Student: The target is a bacterial glutaredoxin, a small redox protein. Its site is a patch of helices beside a loop and a short strand.

The target sequence is: MSNQVTVFSTDTCPYCTMMKSFLEQNDVSYTEVNVQHDQAAANRLVQATGQMGVPQTNINGEWVLGFDPSRVTELLKA

The starting antibody Fv is: VH: QVKLQQSGAEFVKAGASVKLSCKTSGYSLTSLNMHWVKQSPGQGLEWIGEINTLLDRINYNQKFKGKATLTVDKSSSTAYMHLNSLTSEDSAVYYCTSRYYFSESWGQGTTVTVSS VL: DIELTQSPLSLPVSLGDQASISCTSSQSPPDENEIPRLHWYLQKPGQSPKLLIYTVSNRYSGVPDRFSGSGSGTDFTLKISRVEAADLGIYFCSQRSDNSRTFGGGTKLEIK

Predicted complex (target, then binder):
Amino acid sequence: MSNQVTVFSTDTCPYCTMMKSFLEQNDVSYTEVNVQHDQAAANRLVQATGQMGVPQTNINGEWVLGFDPSRVTELLKA
Amino acid sequence: QVKLQQSGAEFVKAGASVKLSCKTSGYSLTSLNMHWVKQSPGQGLEWIGEINTLLDRINYNQKFKGKATLTVDKSSSTAYMHLNSLTSEDSAVYYCTSRYYFSESWGQGTTVTVSS
Amino acid sequence: DIELTQSPLSLPVSLGDQASISCTSSQSPPDENEIPRLHWYLQKPGQSPKLLIYTVSNRYSGVPDRFSGSGSGTDFTLKISRVEAADLGIYFCSQRSDNSRTFGGGTKLEIK
């Protein structure tokens, strides 16, 4: 069963780049939603998590706020 | 920067087994994701499998299930590949490769020559 | 498993020519918005493969901007705007998934 992973990002976001690299080095498929150019997605993100900052990562319905490889790993192993 | 140092050339008889090593250095690996690749005469690249110690994941190309076994010794930061029941078709150069964030490294390759 | 088909198998060029190499995947990612993990490598004789382009279009560190990657779905392309002698060798595409990795058959870039 593959994980469903979505990374929410902006154009200039070093920790978003770190998160994507972390997923890629571990061969984890993900989709990316750039909220800087998608106001509806930005609004939905804030409604879902209460937070405006990026990265925010959804893994199988669970949210990870910021760059937190330990929490990402925990969710990927669940 | 991750460096991958592979073990030396192997000259073995058909039917024997060999264990190849790939030692990592340049940082402490809490998250090793190592891929192994075979390059046969004729220059084709074949993925053998991967071992990810962070996610407790091992995947094999179906062609190599039963032929190759991947392991990692975390204390020495060394990945191993065991090849059993060698035939002349196993004669090839074998690479290990791993990515760490923005850096991708390949070992120098280990040549395995199987004689009948 | 994903199969990758490269075309052409051999690409003879003159120095300074443009070159274009195709890689076609047998499968799209399950979610069409998923970031394709398609990569391009150059292997010179006696060397291990070297990463050129990762994730379709991103140039790896130190790779000149005359190399560019593009594509989506199942169809991907590597372009070299002005071939130099250092660019000669065998080019491979590669695609990763959660449980497998595949290489294309290779394209030999060589002098006419």

How should I read the results?

Tutor: Every structure and binding effect here is computed, and none is measured. H: and L: mark the antibody's heavy and light chains, each numbered sequentially, and target residues have no prefix. Each mutant is built on and compared with the baseline, the best design so far.

Student: Take H:Ser31Ala with H:Phe102Tyr. The serine in CDR-H1 only grazes Asn26, while the phenylalanine in CDR-H3 rests on helical Thr17, Met18 and Ser21.

Tutor: The pair is expected to hurt, so the baseline stays. The alanine makes no steady contact and the tyrosine loses Met18. The H:Arg57 salt bridge to Asp27 and the H:Tyr101 backbone hydrogen bond to Ser21 also go. A hydroxyl may fit poorly near methionine, though neither change is isolated.

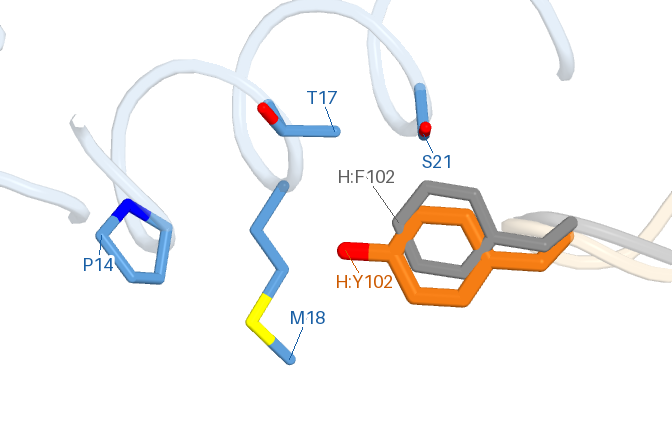
H:Phe102Tyr beside Thr17, Met18 and Ser21, with the old side chain gray, the new one orange and target residues blue. Dashes in these pictures mark polar contacts in a single prediction; a bond that most other predictions lack is treated as absent in the text.

Student: What about H:Leu54Gln with H:Leu55Trp in CDR-H2? The first leucine lies against Phe22 and Thr73, the second against Leu76.

Tutor: Predicted affinity is much lower. Glutamine only brushes Thr73 and Lys77. Tryptophan spreads over Phe22, Asn26, Val28, Thr73 and Leu76 and hydrogen-bonds to Thr73, but H:Tyr101 loses Met18 and its bond to Ser21. Lost hydrophobic packing or the tryptophan's bulk could be responsible.

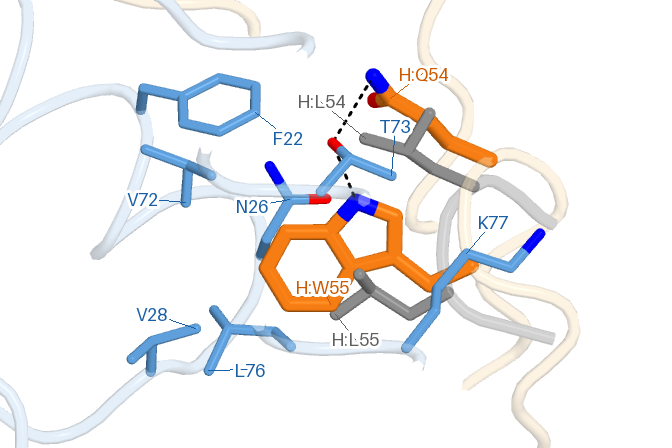
H:Leu54Gln and H:Leu55Trp among Phe22, Asn26, Thr73 and Leu76.

Student: How do L:Ile35Val and L:Arg96His fare? The isoleucine in CDR-L1 skims Tyr30 and Glu32, and the arginine in CDR-L3 forms a salt bridge with Asp27.

Tutor: They are predicted to be advantageous, and both enter the baseline. Valine settles against Tyr30, with a hydrogen bond between their backbones. Histidine hardly reaches Asp27, which also loses H:Arg57 but pairs with L:Arg101. H:Arg99 gains a bond to Ser21, and L:Asn33 meets Thr31. Smaller side chains may let the light chain sit closer.

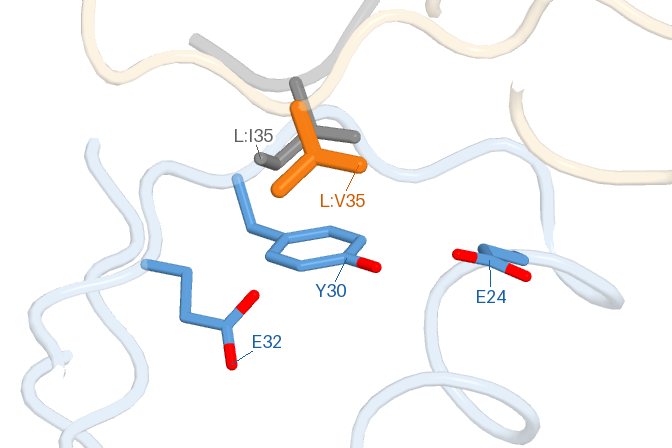
L:Ile35Val near Glu24, Tyr30 and Glu32.

Student: Consider H:Arg99Asn with H:Tyr101Arg in CDR-H3. H:Arg99 bonds to Ser21, pairs with Glu24 and leans on Gln25. The tyrosine contacts Met18, Ser21, Phe22 and Phe67, and its backbone bonds to Ser21 and Gln25.

Tutor: This mutant is less likely to bind, by the model. Both new residues reach only Gln25, the arginine faintly. A salt bridge is gone, and a charged side chain is probably a poor substitute for a ring on that largely hydrophobic patch.

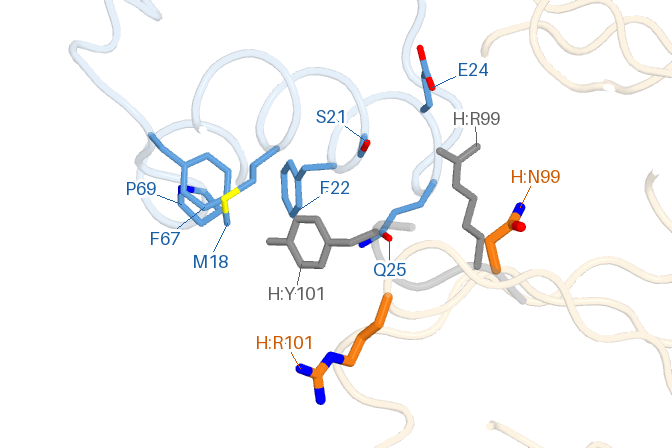
H:Arg99Asn and H:Tyr101Arg with Met18, Phe22, Glu24, Gln25 and Phe67.

Student: And H:Leu55Trp with L:Arg37Ser? The leucine touches Leu76, while the CDR-L1 arginine lies along Asp27 and Ser29, hydrogen-bonding to the latter.

Tutor: That is predicted to be severely damaging. Serine has no stable contact, while tryptophan again spreads from Phe22 to Leu76, now reaching Lys77 too. Both tryptophan mutants do badly, which suggests it is too large here despite its extra contacts, although each carries another change.

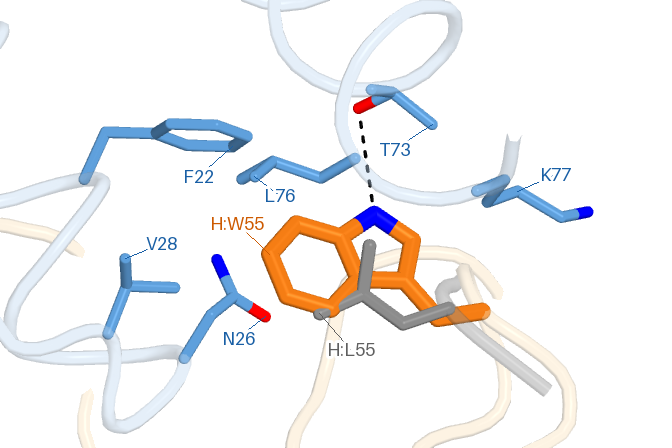
H:Leu55Trp amid Phe22, Asn26, Val28, Thr73, Leu76 and Lys77.

Student: What of H:Leu54Ile with H:Tyr100Asp? The leucine sits on Phe22 and Thr73, and the CDR-H3 tyrosine just reaches Gln25.

Tutor: They are expected to hurt greatly. Isoleucine makes only glancing contacts, and aspartate stays marginal at Gln25. H:Arg99 loses its Ser21 bond and H:Tyr101 loses Met18. Branching near the backbone may spoil the packing, or the aspartate may unsettle CDR-H3 near an acidic surface.

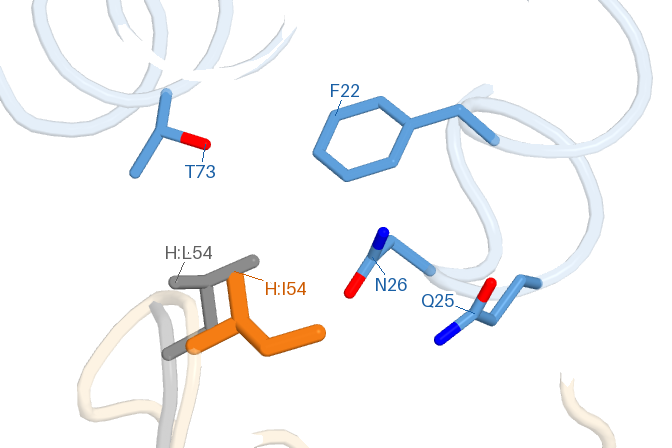
H:Leu54Ile beside Phe22, Gln25, Asn26 and Thr73.

Student: Next is H:Asn52Gln with H:Phe102Leu. The CDR-H2 asparagine hydrogen-bonds to Asn26, and the phenylalanine covers Thr17, Met18 and Ser21.

Tutor: By the model, binding is far less likely. Glutamine loses the Asn26 bond and leucine loses Met18. H:Arg57 swings from the backbone of Asn26 to that of Leu76, and the CDR-H3 bonds to Ser21 disappear. Glutamine's extra carbon plausibly misplaces its amide.

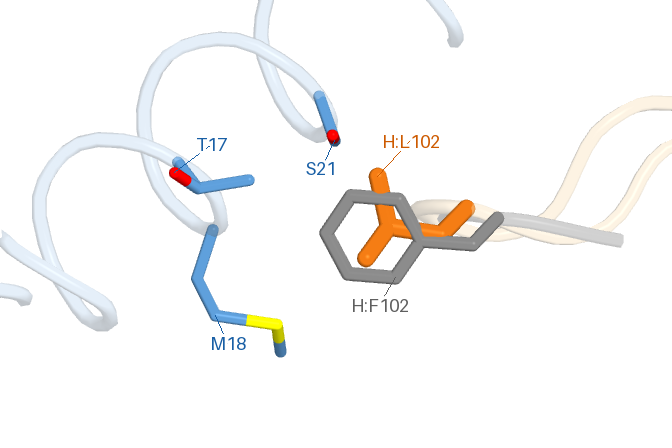
H:Phe102Leu against Thr17, Met18 and Ser21.

Student: What happens with L:Asn33Leu and L:Arg101Ala? The CDR-L1 asparagine rests on Thr31, and the CDR-L3 arginine pairs with Asp27.

Tutor: They are predicted to be tolerated, without gain, so neither is kept. Leucine holds Thr31 and adds a backbone bond to Glu32. Alanine lets go of Asp27, but L:Arg37 and L:His96 form bonds to it, which may compensate.

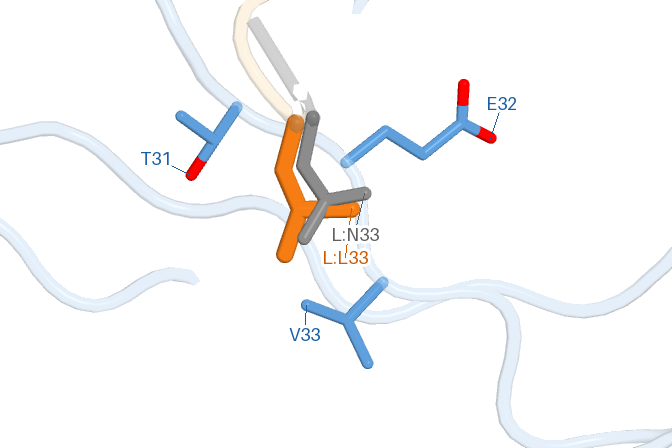
L:Asn33Leu alongside Thr31, Glu32 and Val33.

Student: Suppose we make L:Val35Ile and L:Arg37Gln. The valine has packing and a backbone bond with Tyr30, and the arginine contacts Asp27 and Ser29.

Tutor: Predicted affinity is about the same, and the baseline stands. Isoleucine keeps both Tyr30 interactions and adds Glu32, so that backbone bond does not require valine. Glutamine turns to Glu24, apparently an even trade overall.

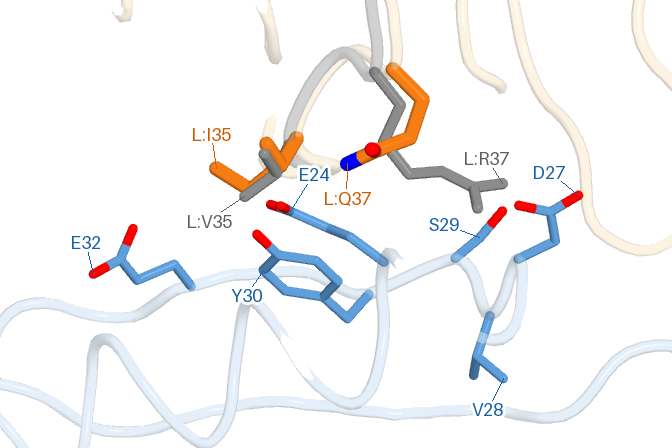
L:Val35Ile and L:Arg37Gln with Glu24, Asp27, Ser29, Tyr30 and Glu32.

Student: How about H:Arg99Ser with L:Asp31Asn? The arginine engages Ser21, Glu24 and Gln25, while the CDR-L1 aspartate grazes Thr31.

Tutor: This pair is predicted to be highly damaging. Serine retains only Gln25, and H:Tyr101 loses packing against Met18 and Ser21. The asparagine still just grazes Thr31, so losing the arginine is the likelier cause. L:Arg37 and L:His39 pick up Glu24, seemingly without making up the loss.

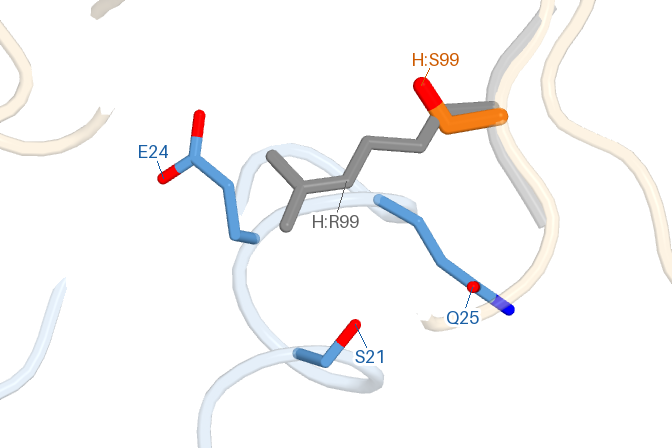
H:Arg99Ser near Ser21, Glu24 and Gln25.

Student: And L:Glu34Phe with L:Arg37Gln? The CDR-L1 glutamate lightly touches Ser29, Tyr30 and Thr31, and the arginine lies on Asp27 and Ser29.

Tutor: Predicted affinity is higher, and this becomes the baseline. Phenylalanine lies against Ser29 and Thr31, L:Asn33 comes off Thr31, and glutamine meets Glu24. Since the glutamine brings no gain alongside L:Val35Ile, the ring is the likelier contributor, perhaps by covering the strand and removing a negative charge, though it is never tested alone.

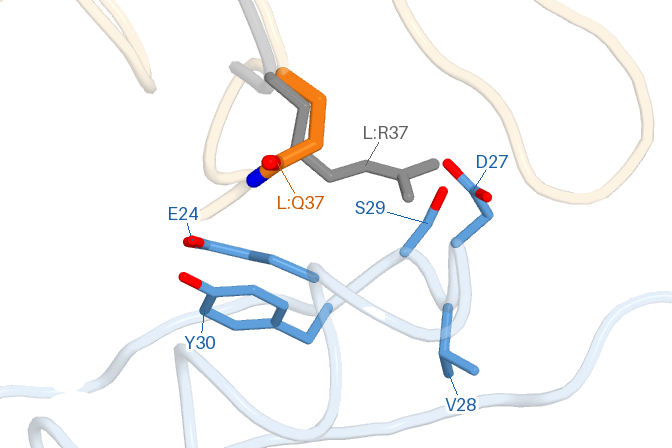
L:Arg37Gln beside Glu24, Asp27 and Ser29.

Student: Then take H:Arg57Asp with L:Phe34Leu. The CDR-H2 arginine bonds to the Asn26 backbone, and the phenylalanine covers Ser29 and Thr31.

Tutor: These changes are expected to hurt. Aspartate makes no lasting contact, and leucine exchanges Ser29 for Tyr30 while keeping Thr31. Aspartate's side chain cannot donate the lost hydrogen bond and may be repelled by Asp27, though losing the ring could also matter.

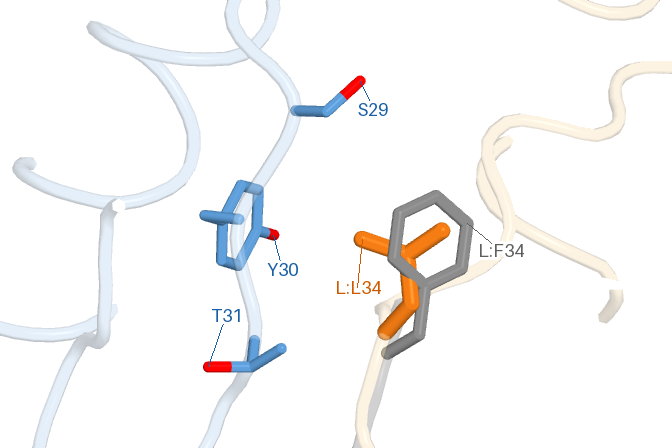
L:Phe34Leu next to Ser29, Tyr30 and Thr31.

Student: What about H:Asp56Leu with L:Val35Leu? The CDR-H2 aspartate forms a salt bridge with Lys77. The valine bonds to the Tyr30 backbone and now touches both Tyr30 and Glu32.

Tutor: The mutant is much less likely to bind, by the model. H:Leu56 touches Lys77 but cannot pair with its charge. L:Leu35 keeps Tyr30 but loses Glu32, and L:Phe34 slips off Thr31. The missing salt bridge and looser strand packing may both contribute.

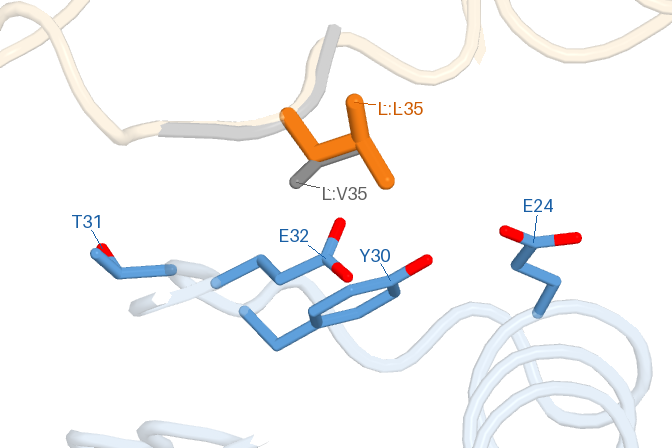
L:Val35Leu with Tyr30, Thr31 and Glu32.

Student: How do H:Asn52His and H:Leu55Gln do? The asparagine bonds to Asn26, and the leucine sits against Leu76.

Tutor: Predicted affinity is far lower. The model cannot place this antibody reliably, so contacts offer no explanation. On chemistry alone, disturbing a hydrogen bond and making a hydrophobic contact polar could each be costly.

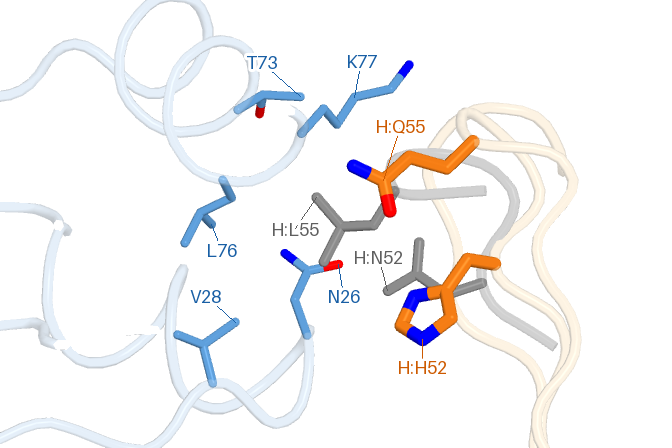
H:Asn52His and H:Leu55Gln laid onto the baseline's pose, near Asn26, Thr73 and Leu76.

Student: Consider H:Glu50Pro with H:Arg99Leu. The CDR-H2 glutamate sits near the like charge of Asp27, and the arginine holds Ser21, Glu24 and Gln25.

Tutor: The combination is predicted to be damaging. Proline scarcely reaches Asp27, and leucine only brushes Gln25. H:Tyr101 loses Phe22 and its Ser21 bond. Any relief from charge repulsion seems outweighed by the arginine's loss or by proline's constraint on the backbone.

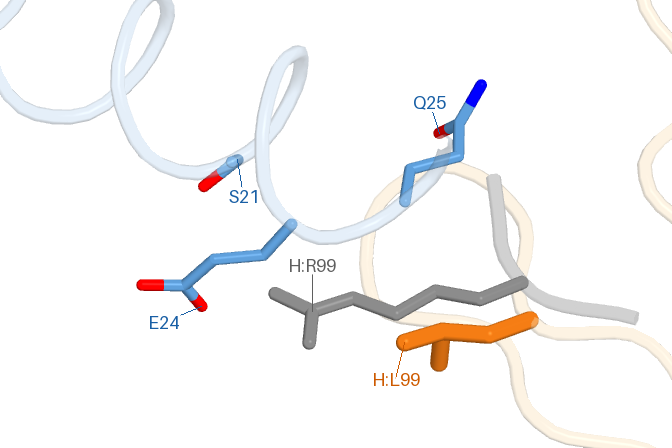
H:Arg99Leu beside Ser21, Glu24 and Gln25.

Student: What of H:Leu54Tyr with L:Asp98His? The leucine contacts Phe22 and Thr73, and the CDR-L3 aspartate bonds to the side chain and backbone of Ser29.

Tutor: Binding is about as likely as before, by the model, so the baseline holds. Tyrosine rests on Phe22 and Asn26 while H:Leu55 takes over Thr73. Histidine moves to Ser2, and H:Asn33 and H:His35 lose their Asp27 bonds. New contacts, including one from L:Gln37 to the Val28 backbone, may offset the losses.

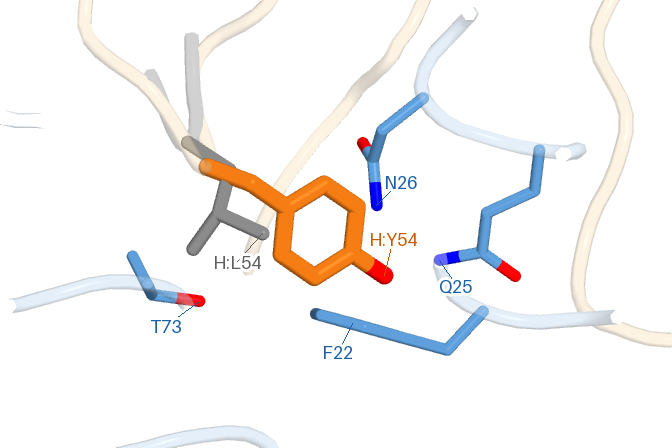
H:Leu54Tyr among Phe22, Gln25, Asn26 and Thr73.

Student: And H:Leu54Phe with H:Phe102Leu? The old residues cover Phe22 and Thr73, and Thr17, Met18 and Ser21, respectively.

Tutor: The swap is predicted to be tolerated but no better, and is not kept. H:Phe54 sits as the tyrosine does, with the same Asp27 bonds lost, and H:Leu102 keeps only Ser21. Since H:Phe102Leu can be accommodated here, H:Asn52Gln looks more suspect in their earlier pairing.

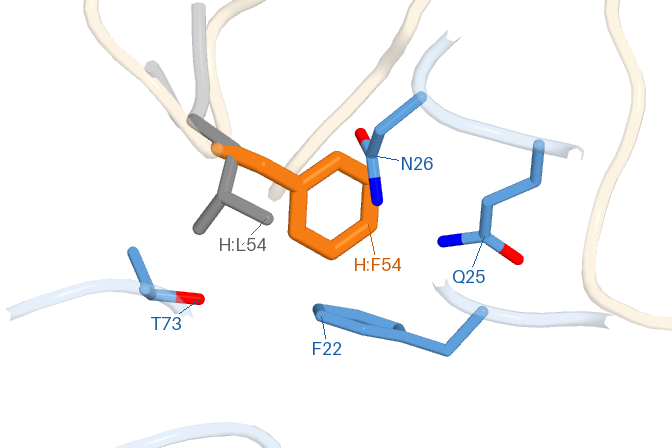
H:Leu54Phe near Phe22, Gln25, Asn26 and Thr73.

Student: What happens with L:Asn33Tyr and L:Arg101Glu? The asparagine now shares a backbone bond with Glu32, and the arginine pairs with Asp27.

Tutor: They are expected to hurt badly. Tyrosine keeps the backbone bond, but glutamate finds no steady partner and the antibody shifts. H:Arg99 loses its Glu24 bridge and Gln25 packing, and H:Tyr101 loses Met18. Given that the L:Arg101Ala mutant is tolerated, repulsion from Asp27 is a plausible cause, though the tyrosine may contribute.

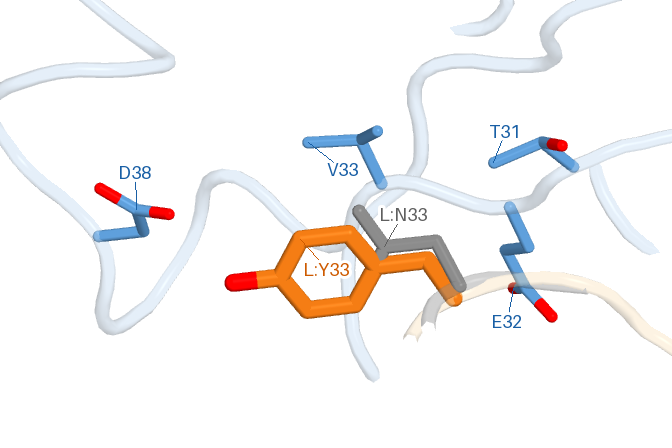
L:Asn33Tyr alongside Thr31, Glu32 and Val33.

Student: Which design is best overall?

Tutor: The one carrying L:Glu34Phe, L:Ile35Val, L:Arg37Gln and L:Arg96His, with the heavy chain unchanged. Its predicted affinity is much higher than the starting design's, and its interface is modelled with confidence.

Its sequence is: VH: QVKLQQSGAEFVKAGASVKLSCKTSGYSLTSLNMHWVKQSPGQGLEWIGEINTLLDRINYNQKFKGKATLTVDKSSSTAYMHLNSLTSEDSAVYYCTSRYYFSESWGQGTTVTVSS VL: DIELTQSPLSLPVSLGDQASISCTSSQSPPDENFVPQLHWYLQKPGQSPKLLIYTVSNRYSGVPDRFSGSGSGTDFTLKISRVEAADLGIYFCSQHSDNSRTFGGGTKLEIK

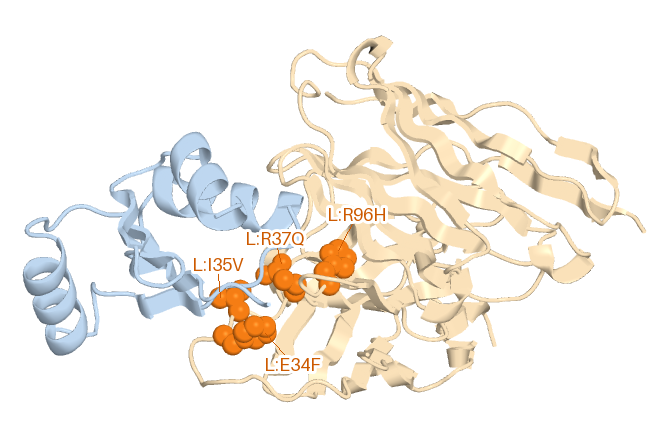
The final complex, with the target pale blue, the binder pale orange and side chains that differ from the start as orange spheres.

Student: So what does this target want from a binder?

Tutor: The changes come in pairs, so single-position advice is inference. On the helices, the predictions favor an aromatic H:Tyr101 over Met18, Phe22 and Phe67, with a nonpolar neighbor such as H:Phe102. They favor leucine at H:55 and accept leucine or an aromatic ring at H:54. Around that packing they prefer matched charges, H:Arg99 with Glu24 and H:Asp56 with Lys77, and hydrogen bonds from H:Asn52 and H:Arg57 to Asn26.

Along the loop and strand, they favor hydrogen-bond donors or a positive charge near Asp27, and a compact L:Val35 against Tyr30 together with L:His96. They also favor L:Phe34 over Ser29 and Thr31 together with L:Gln37.

They disfavor mutants that replace H:Arg99, H:Asn52 or H:Asp56, put tryptophan or glutamine at H:55, put glutamine or isoleucine at H:54, or add acidic residues at H:57, H:100 or L:101. Extra contacts alone do not raise predicted affinity, so look for side chains that fit while leaving the CDR-H3 contacts intact.